# Design review: a minibinder against a DUF3990 domain-containing protein

The surface covered by the binder on this DUF3990 domain-containing protein centred on a helix bearing both nonpolar and charged side chains. Around it lay a pair of phenylalanines, a loop carrying a glutamate, and a short strand leading into an acidic tail.

Target sequence: MEKQNLFTEEELAKVTDEAERKHLIECAQDKSKIDMKYMEIMSKYDLWEKGKRSRYFHATTHENAKKIMQDGVIRKGMDGGVYICKQPLEAARFVAIRGHETGTIFEVELEERKIVEAHDHNEAFFGCKAYMYMDDIPTAKIVKMSRYSTEQEDDKE

Starting binder, 89 residues: MTAEEVMLKIIANPKALEKLRKIGKKVSERKARKVDRLASRAKNTSDPEKIARNADMLILLAAIIYKKLYGGKISFEQIFQKLRNLLKN

All structures and binding effects here came from computation, not from measurement.

The binder's fourth helix lay along the target from Leu89 to Glu101. Its third helix reached target Glu101 and the tail, while its fifth covered target Ile97, Phe125 and Phe126. Every substitution was made in the binder, and each variant was compared with the parent sequence, meaning the best design up to that point.

## 1. Isoleucine 59 to tryptophan

The first substitution was isoleucine 59 to tryptophan, and predicted binding worsened. In the fourth helix, Ile59 had rested against target Arg93. The variant could not be placed reliably on the target, perhaps because the indole ring needed more room than this site offered.

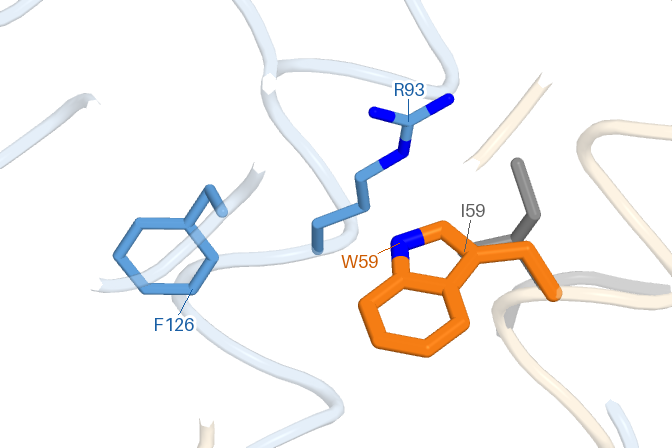
Isoleucine 59 to tryptophan, with the old side chain in gray, the new one in orange, and target Arg93 and Phe126 in blue. In every panel, a dashed line is a polar contact in that particular model; the description keeps to bonds found in a majority of the models.

## 2. Arginine 30 to asparagine and isoleucine 59 to histidine

Once arginine 30 to asparagine and isoleucine 59 to histidine were introduced, the design became a weaker binder in the prediction. Arg30, in the third helix, had only grazed target Glu151, whereas Ile59 lay against target Arg93. No dependable complex emerged. Histidine may have suited the arginine's hydrocarbon stem poorly, but neither substitution was tested alone.

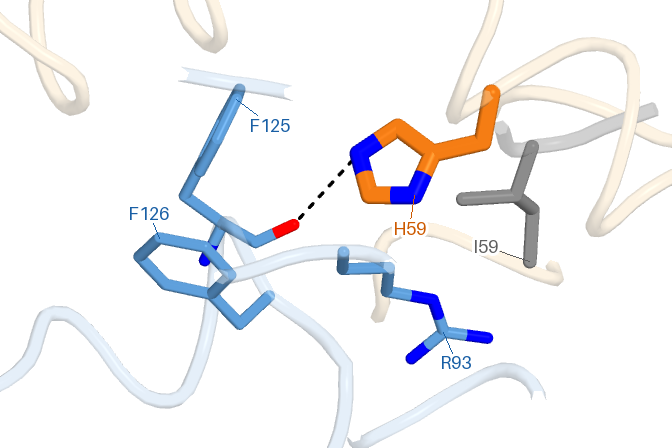
Isoleucine 59 to histidine, with target Arg93, Phe125 and Phe126.

## 3. Leucine 60 to tryptophan and glutamate 77 to leucine

With leucine 60 to tryptophan and glutamate 77 to leucine, computed binding came out weaker than for the parent sequence. Leu60, in the fourth helix, had nestled among target Ala92, Arg93 and Tyr148, and Glu77, in the fifth, had met target Phe125. Crowding by tryptophan was a plausible cause, although the variant's position was uncertain and the two effects could not be separated.

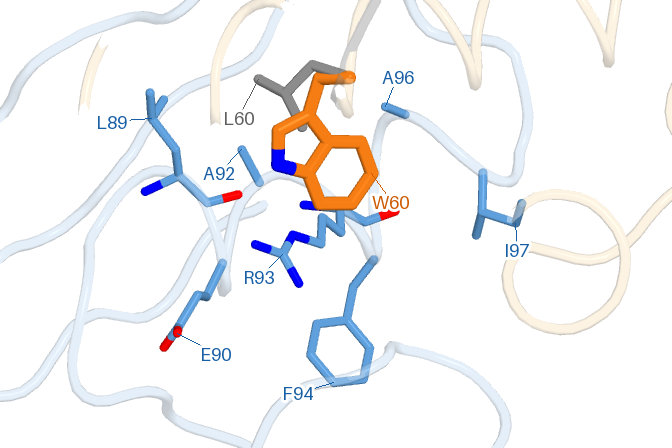
Leucine 60 to tryptophan, overlaid on the parent's pose, with target residues including Leu89, Ala92, Arg93 and Ala96.

## 4. Phenylalanine 76 to glutamate

Once phenylalanine 76 was changed to glutamate, the modelled interaction with the target was strengthened. From the fifth helix, Phe76 had touched target Arg93, Ile97, Phe125 and Phe126, and glutamate kept all but Arg93. Elsewhere, binder Thr2, Ile64 and Phe80 gained contacts with target Gly127, His100 and Phe125, respectively.

Glutamate can pack through its methylene groups while turning its charge toward water, and its slimmer shape may have let neighbouring residues settle closer. This variant became the parent sequence.

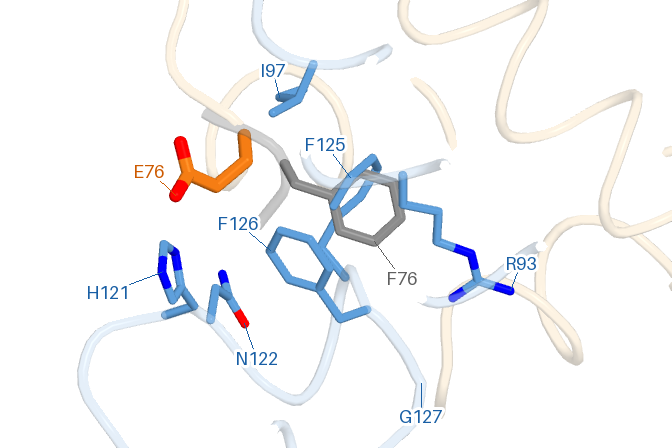
Phenylalanine 76 to glutamate, with target residues including Arg93, Ile97, Phe125 and Phe126.

## 5. Alanine 3 to arginine

Alanine 3 to arginine was predicted to impair binding severely. Ala3, in the first helix, had lightly brushed target Arg93 and Phe125. The variant had no convincing placement, possibly because a long, positive side chain was crowded there or repelled by the target's arginine.

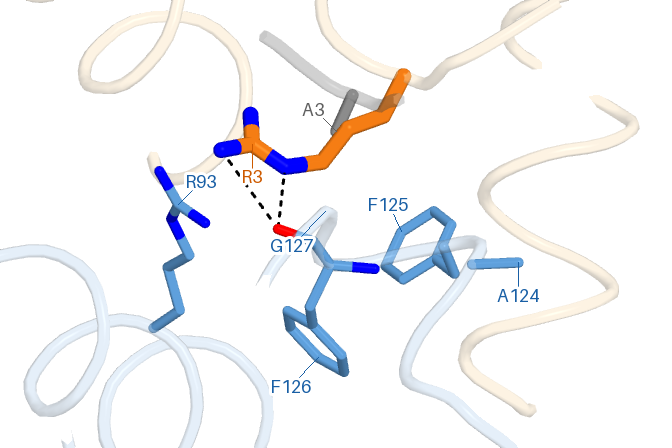
Alanine 3 to arginine, with target Arg93 and Ala124 through Gly127.

## 6. Lysine 31 to glutamine

The substitution examined here was lysine 31 to glutamine: predicted binding worsened sharply. Lys31, in the third helix, had formed a salt bridge with target Glu101. Glutamine can donate hydrogen bonds but is shorter and uncharged, so loss of the charge pair may explain why no reliable complex was found.

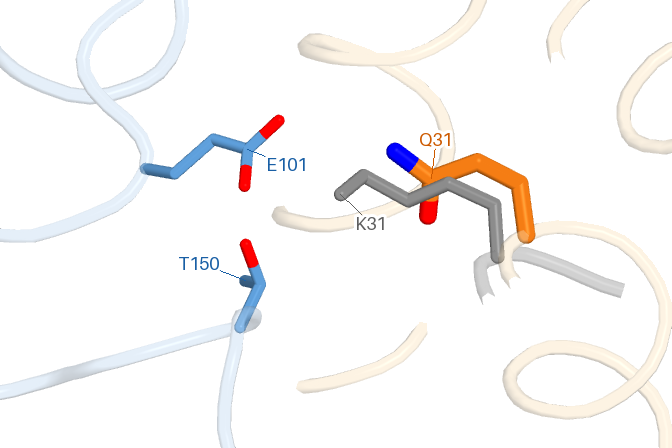
Lysine 31 to glutamine, with target Glu101 and Thr150.

## 7. Aspartate 56 to tyrosine and glutamate 77 to glycine

Once aspartate 56 to tyrosine and glutamate 77 to glycine were introduced, the design was expected to bind far more weakly. Asp56, in the fourth helix, had touched target Leu89 and formed a salt bridge with target Arg93, while Glu77 now only skimmed target Asn122. The variant's binding geometry was unresolved. Tyrosine removed the pairing charge and glycine tends to loosen helices, so either could have contributed.

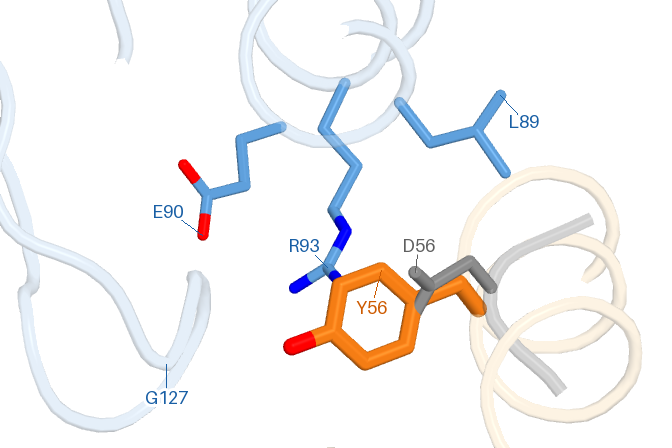
Aspartate 56 to tyrosine, with target Leu89, Glu90, Arg93 and Gly127.

## 8. Leucine 60 to phenylalanine

With leucine 60 to phenylalanine, modelled binding came out much weaker than for the parent sequence. Leucine had fitted against target Ala92, Arg93 and Tyr148, whereas phenylalanine gave no trustworthy arrangement. Both are hydrophobic, which suggested that this site also selected for size and shape.

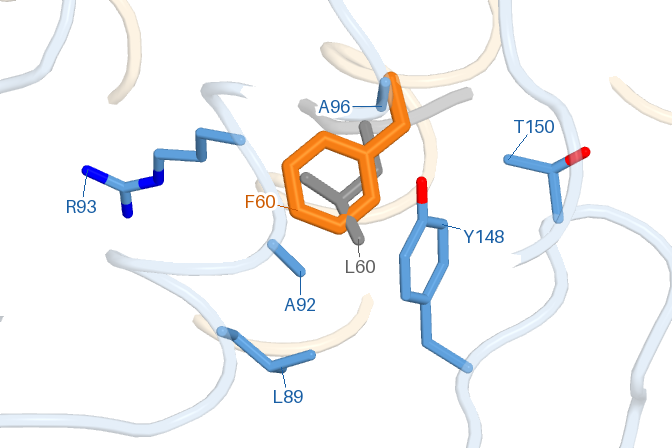
Leucine 60 to phenylalanine, with target residues including Ala92, Arg93 and Tyr148.

## 9. Lysine 31 to histidine

Once lysine 31 was changed to histidine, the computed interaction was badly undermined. The binder could no longer be positioned with confidence. Histidine is short and mostly uncharged at neutral pH, so, like glutamine, it probably could not replace the salt bridge to target Glu101.

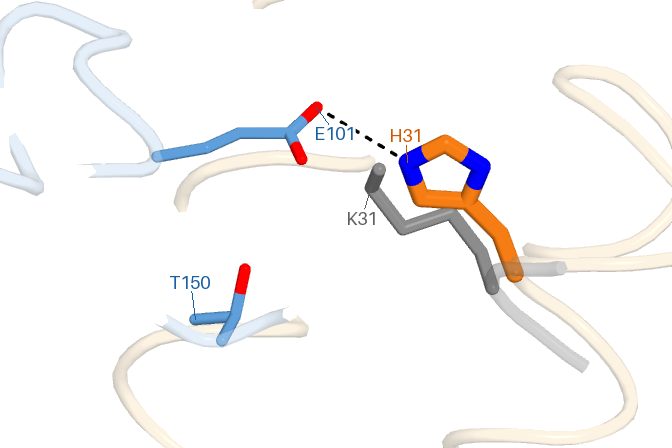
Lysine 31 to histidine, with target Glu101 and Thr150.

## 10. Alanine 3 to glutamate

Alanine 3 to glutamate greatly impaired predicted binding. Alanine had sat just within reach of target Arg93 and Phe125, yet a charge complementary to that arginine produced no credible complex. Since side chains of either charge had fared poorly here, limited space seemed a better explanation than repulsion.

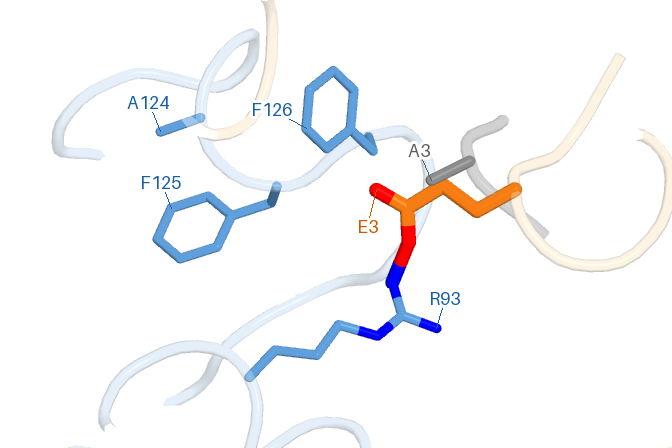
Alanine 3 to glutamate, with target Arg93, Ala124, Phe125 and Phe126.

## 11. Lysine 31 to tyrosine and isoleucine 64 to leucine

This variant combined lysine 31 to tyrosine with isoleucine 64 to leucine, and computed binding worsened greatly. Lys31 had paired with target Glu101, while Ile64, in the fourth helix, had fitted among target Ala96, Gly99, His100, Glu101 and Thr150. No clear binding mode remained. Given the earlier results, losing the lysine could have been enough, so the effect of leucine's different branching stayed unknown.

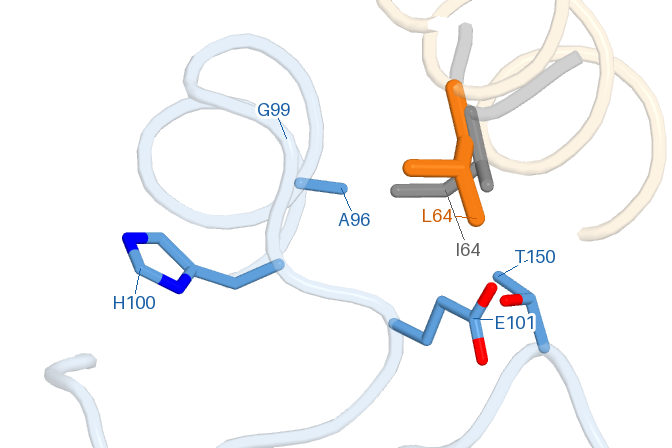
Isoleucine 64 to leucine, with target Ala96, Gly99, His100, Glu101 and Thr150.

## 12. Arginine 37 to tyrosine and lysine 68 to glutamine

Once arginine 37 to tyrosine and lysine 68 to glutamine were introduced, the design became a far weaker binder in the model. Arg37, in the third helix, had no lasting target contact, but Lys68, in the fourth, had formed a salt bridge with target Glu101. The variant could not be placed securely. Loss of that bridge was the likelier cause, although both substitutions removed positive charge from a binder facing acidic residues.

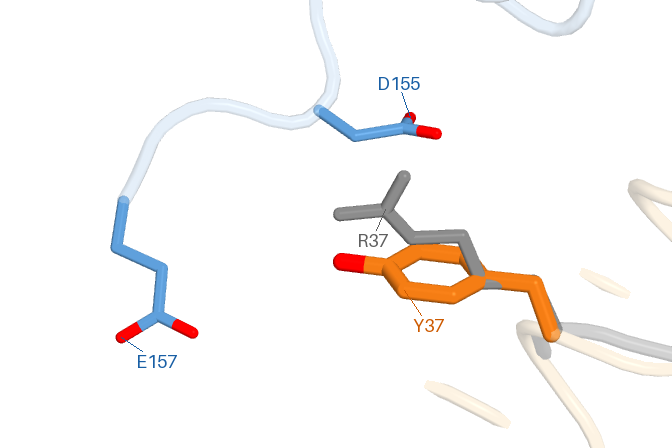
Arginine 37 to tyrosine, with target Asp155 and Glu157.

## 13. Aspartate 56 to valine and methionine 57 to arginine

Aspartate 56 to valine together with methionine 57 to arginine was expected to impair binding heavily. Both original residues had leaned on target Leu89 from the fourth helix, and Asp56 had also paired with target Arg93. The new arrangement was uncertain. Removing an acid and adding a base near the target's arginine may have turned attraction into repulsion, but neither change could be blamed alone.

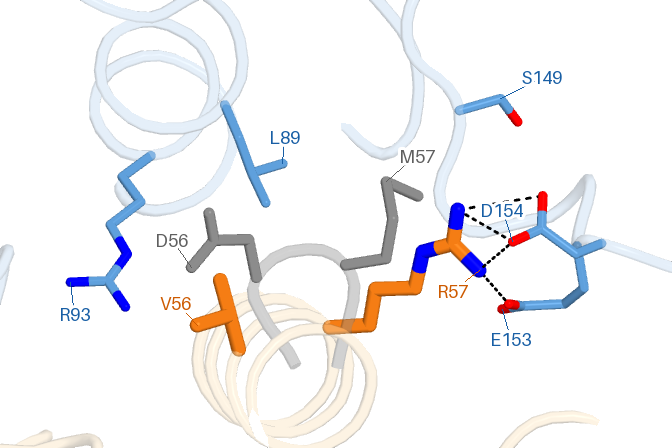
Aspartate 56 to valine and methionine 57 to arginine, with target residues including Leu89 and Arg93.

## 14. Arginine 33 to isoleucine

Once arginine 33 was changed to isoleucine, the predicted interaction was weakened. Neither side chain at this third-helix position made a persistent contact with the target, and binder Glu76 gained one with target Asn122. The contacts did not explain the decline.

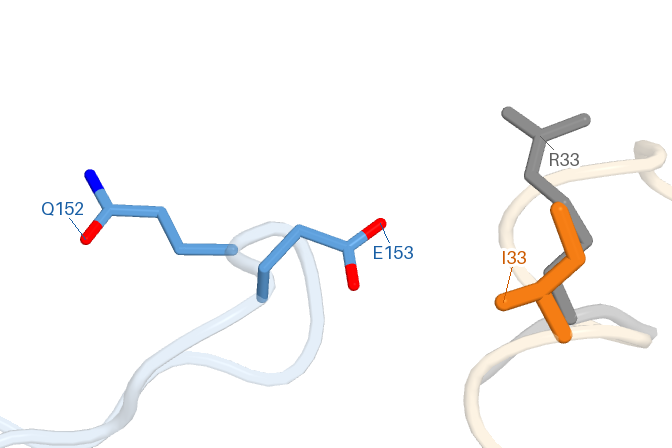
Arginine 33 to isoleucine, with target Gln152 and Glu153.

## 15. Leucine 60 to proline

Leucine 60 to proline was computed to impair binding drastically. Proline would offer less surface to target Ala92, Arg93 and Tyr148, and it lacks the backbone hydrogen-bond donor needed within a helix. Lost packing or a distorted fourth helix could each explain the absence of a well-defined complex.

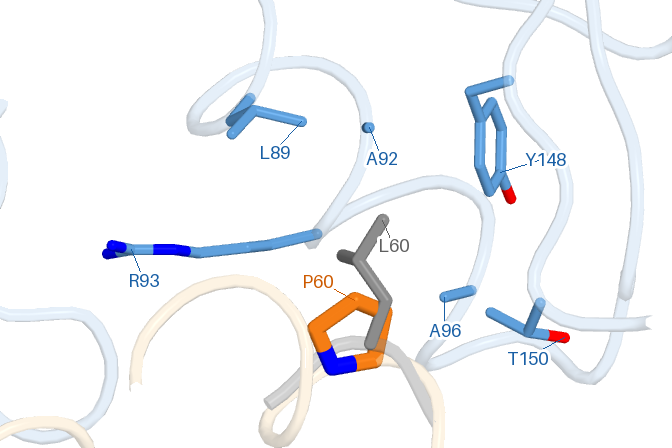
Leucine 60 to proline, with target residues including Ala92, Arg93 and Tyr148.

## 16. Glutamate 76 to proline and phenylalanine 80 to leucine

The substitutions here were glutamate 76 to proline and phenylalanine 80 to leucine: predicted binding improved. In the fifth helix, Pro76 retained the contacts with target Ile97, Phe125 and Phe126, while Leu80 kept target Phe125 and added Ala124. Binder Arg41 gained a salt bridge with target Asp155, although binder Thr2, Lys67 and Ile79 lost their respective contacts with target Gly127, Arg98 and Ile97.

Compact nonpolar side chains may have fitted this aromatic patch better, though neither substitution could be credited separately. Both were carried into the new parent sequence.

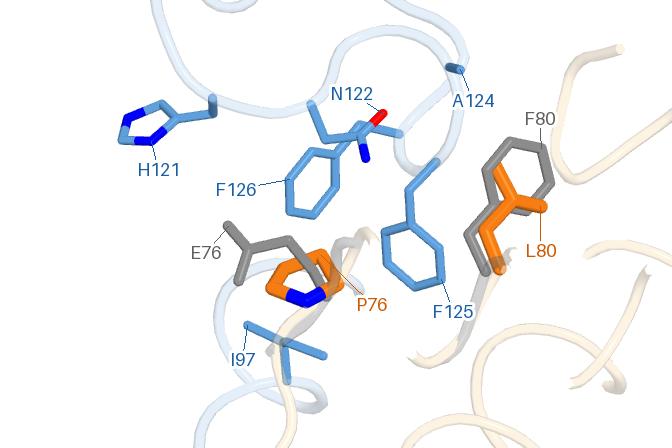
Glutamate 76 to proline and phenylalanine 80 to leucine, with target residues including Ile97, Ala124, Phe125 and Phe126.

## 17. Arginine 41 to lysine

Once arginine 41 to lysine was introduced, modelled binding was neither appreciably tighter nor weaker. From the third helix, arginine had formed a salt bridge with target Asp155, whereas lysine merely grazed target Lys156. Binder Lys67 regained its contact with target Arg98. Either these changes offset each other or the bridge contributed little, and the parent sequence kept its arginine.

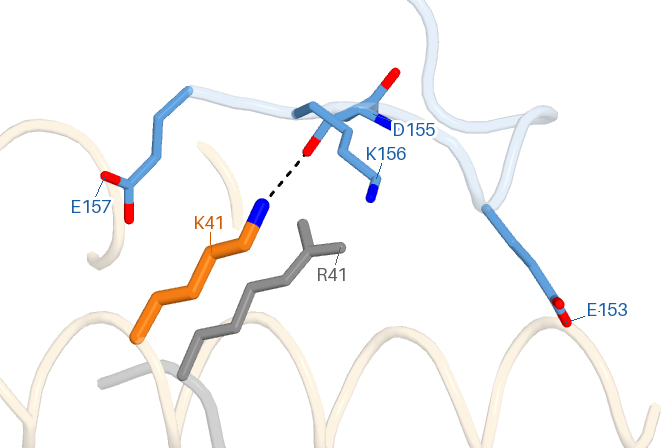
Arginine 41 to lysine, with target Glu153, Asp155, Lys156 and Glu157.

## 18. Alanine 63 to isoleucine

With alanine 63 to isoleucine, predicted binding came out stronger than for the parent sequence. Ala63, in the fourth helix, had scarcely reached target Ile97 and Phe125. Isoleucine packed against both, as well as target Arg93 and Ala96, and binder Thr2 gained a contact with target Ala124. The larger side chain apparently filled a nonpolar gap, and it was retained.

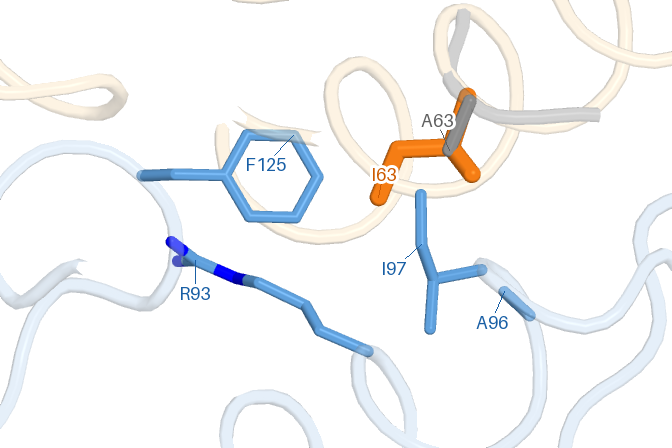
Alanine 63 to isoleucine, with target Arg93, Ala96, Ile97 and Phe125.

## The resulting design

Variant 18 was the best overall, with far better predicted binding than the start. It carried alanine 63 to isoleucine, phenylalanine 76 to proline and phenylalanine 80 to leucine.

Final sequence: MTAEEVMLKIIANPKALEKLRKIGKKVSERKARKVDRLASRAKNTSDPEKIARNADMLILLAIIIYKKLYGGKISPEQILQKLRNLLKN

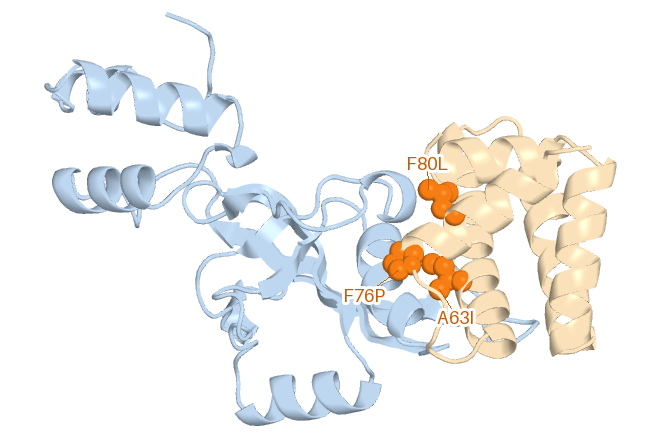
The whole final complex, with the target in pale blue, the binder in pale orange, and side chains that differ from the start as orange spheres.

## What this target wants from a binder

The predictions favored an aliphatic core against the target helix, formed by binder Ile59, Leu60, Ile63 and Ile64. Added bulk helped at position 63, where alanine had hardly reached the target, but aromatic rings fared poorly at the already packed positions 59 and 60. Over the target's Phe125 and Phe126 patch, the preferred binder combination was the compact, nonpolar Pro76 and Leu80, tested only as a pair.

Around that core, the predictions favored complementary charges: binder Lys31 and Lys68 facing target Glu101, and binder Asp56 facing target Arg93. The evidence was firmest for Lys31, since the other two were changed only alongside further substitutions. Binder position 41 accepted lysine about as well as arginine, while Arg33 was preferred to isoleucine for reasons the contacts did not reveal.

On this computed evidence, the binder changes to avoid were long charged side chains at position 3, aromatic rings at 59 or 60, proline at 60, and removal of the charges paired with target Arg93 and Glu101.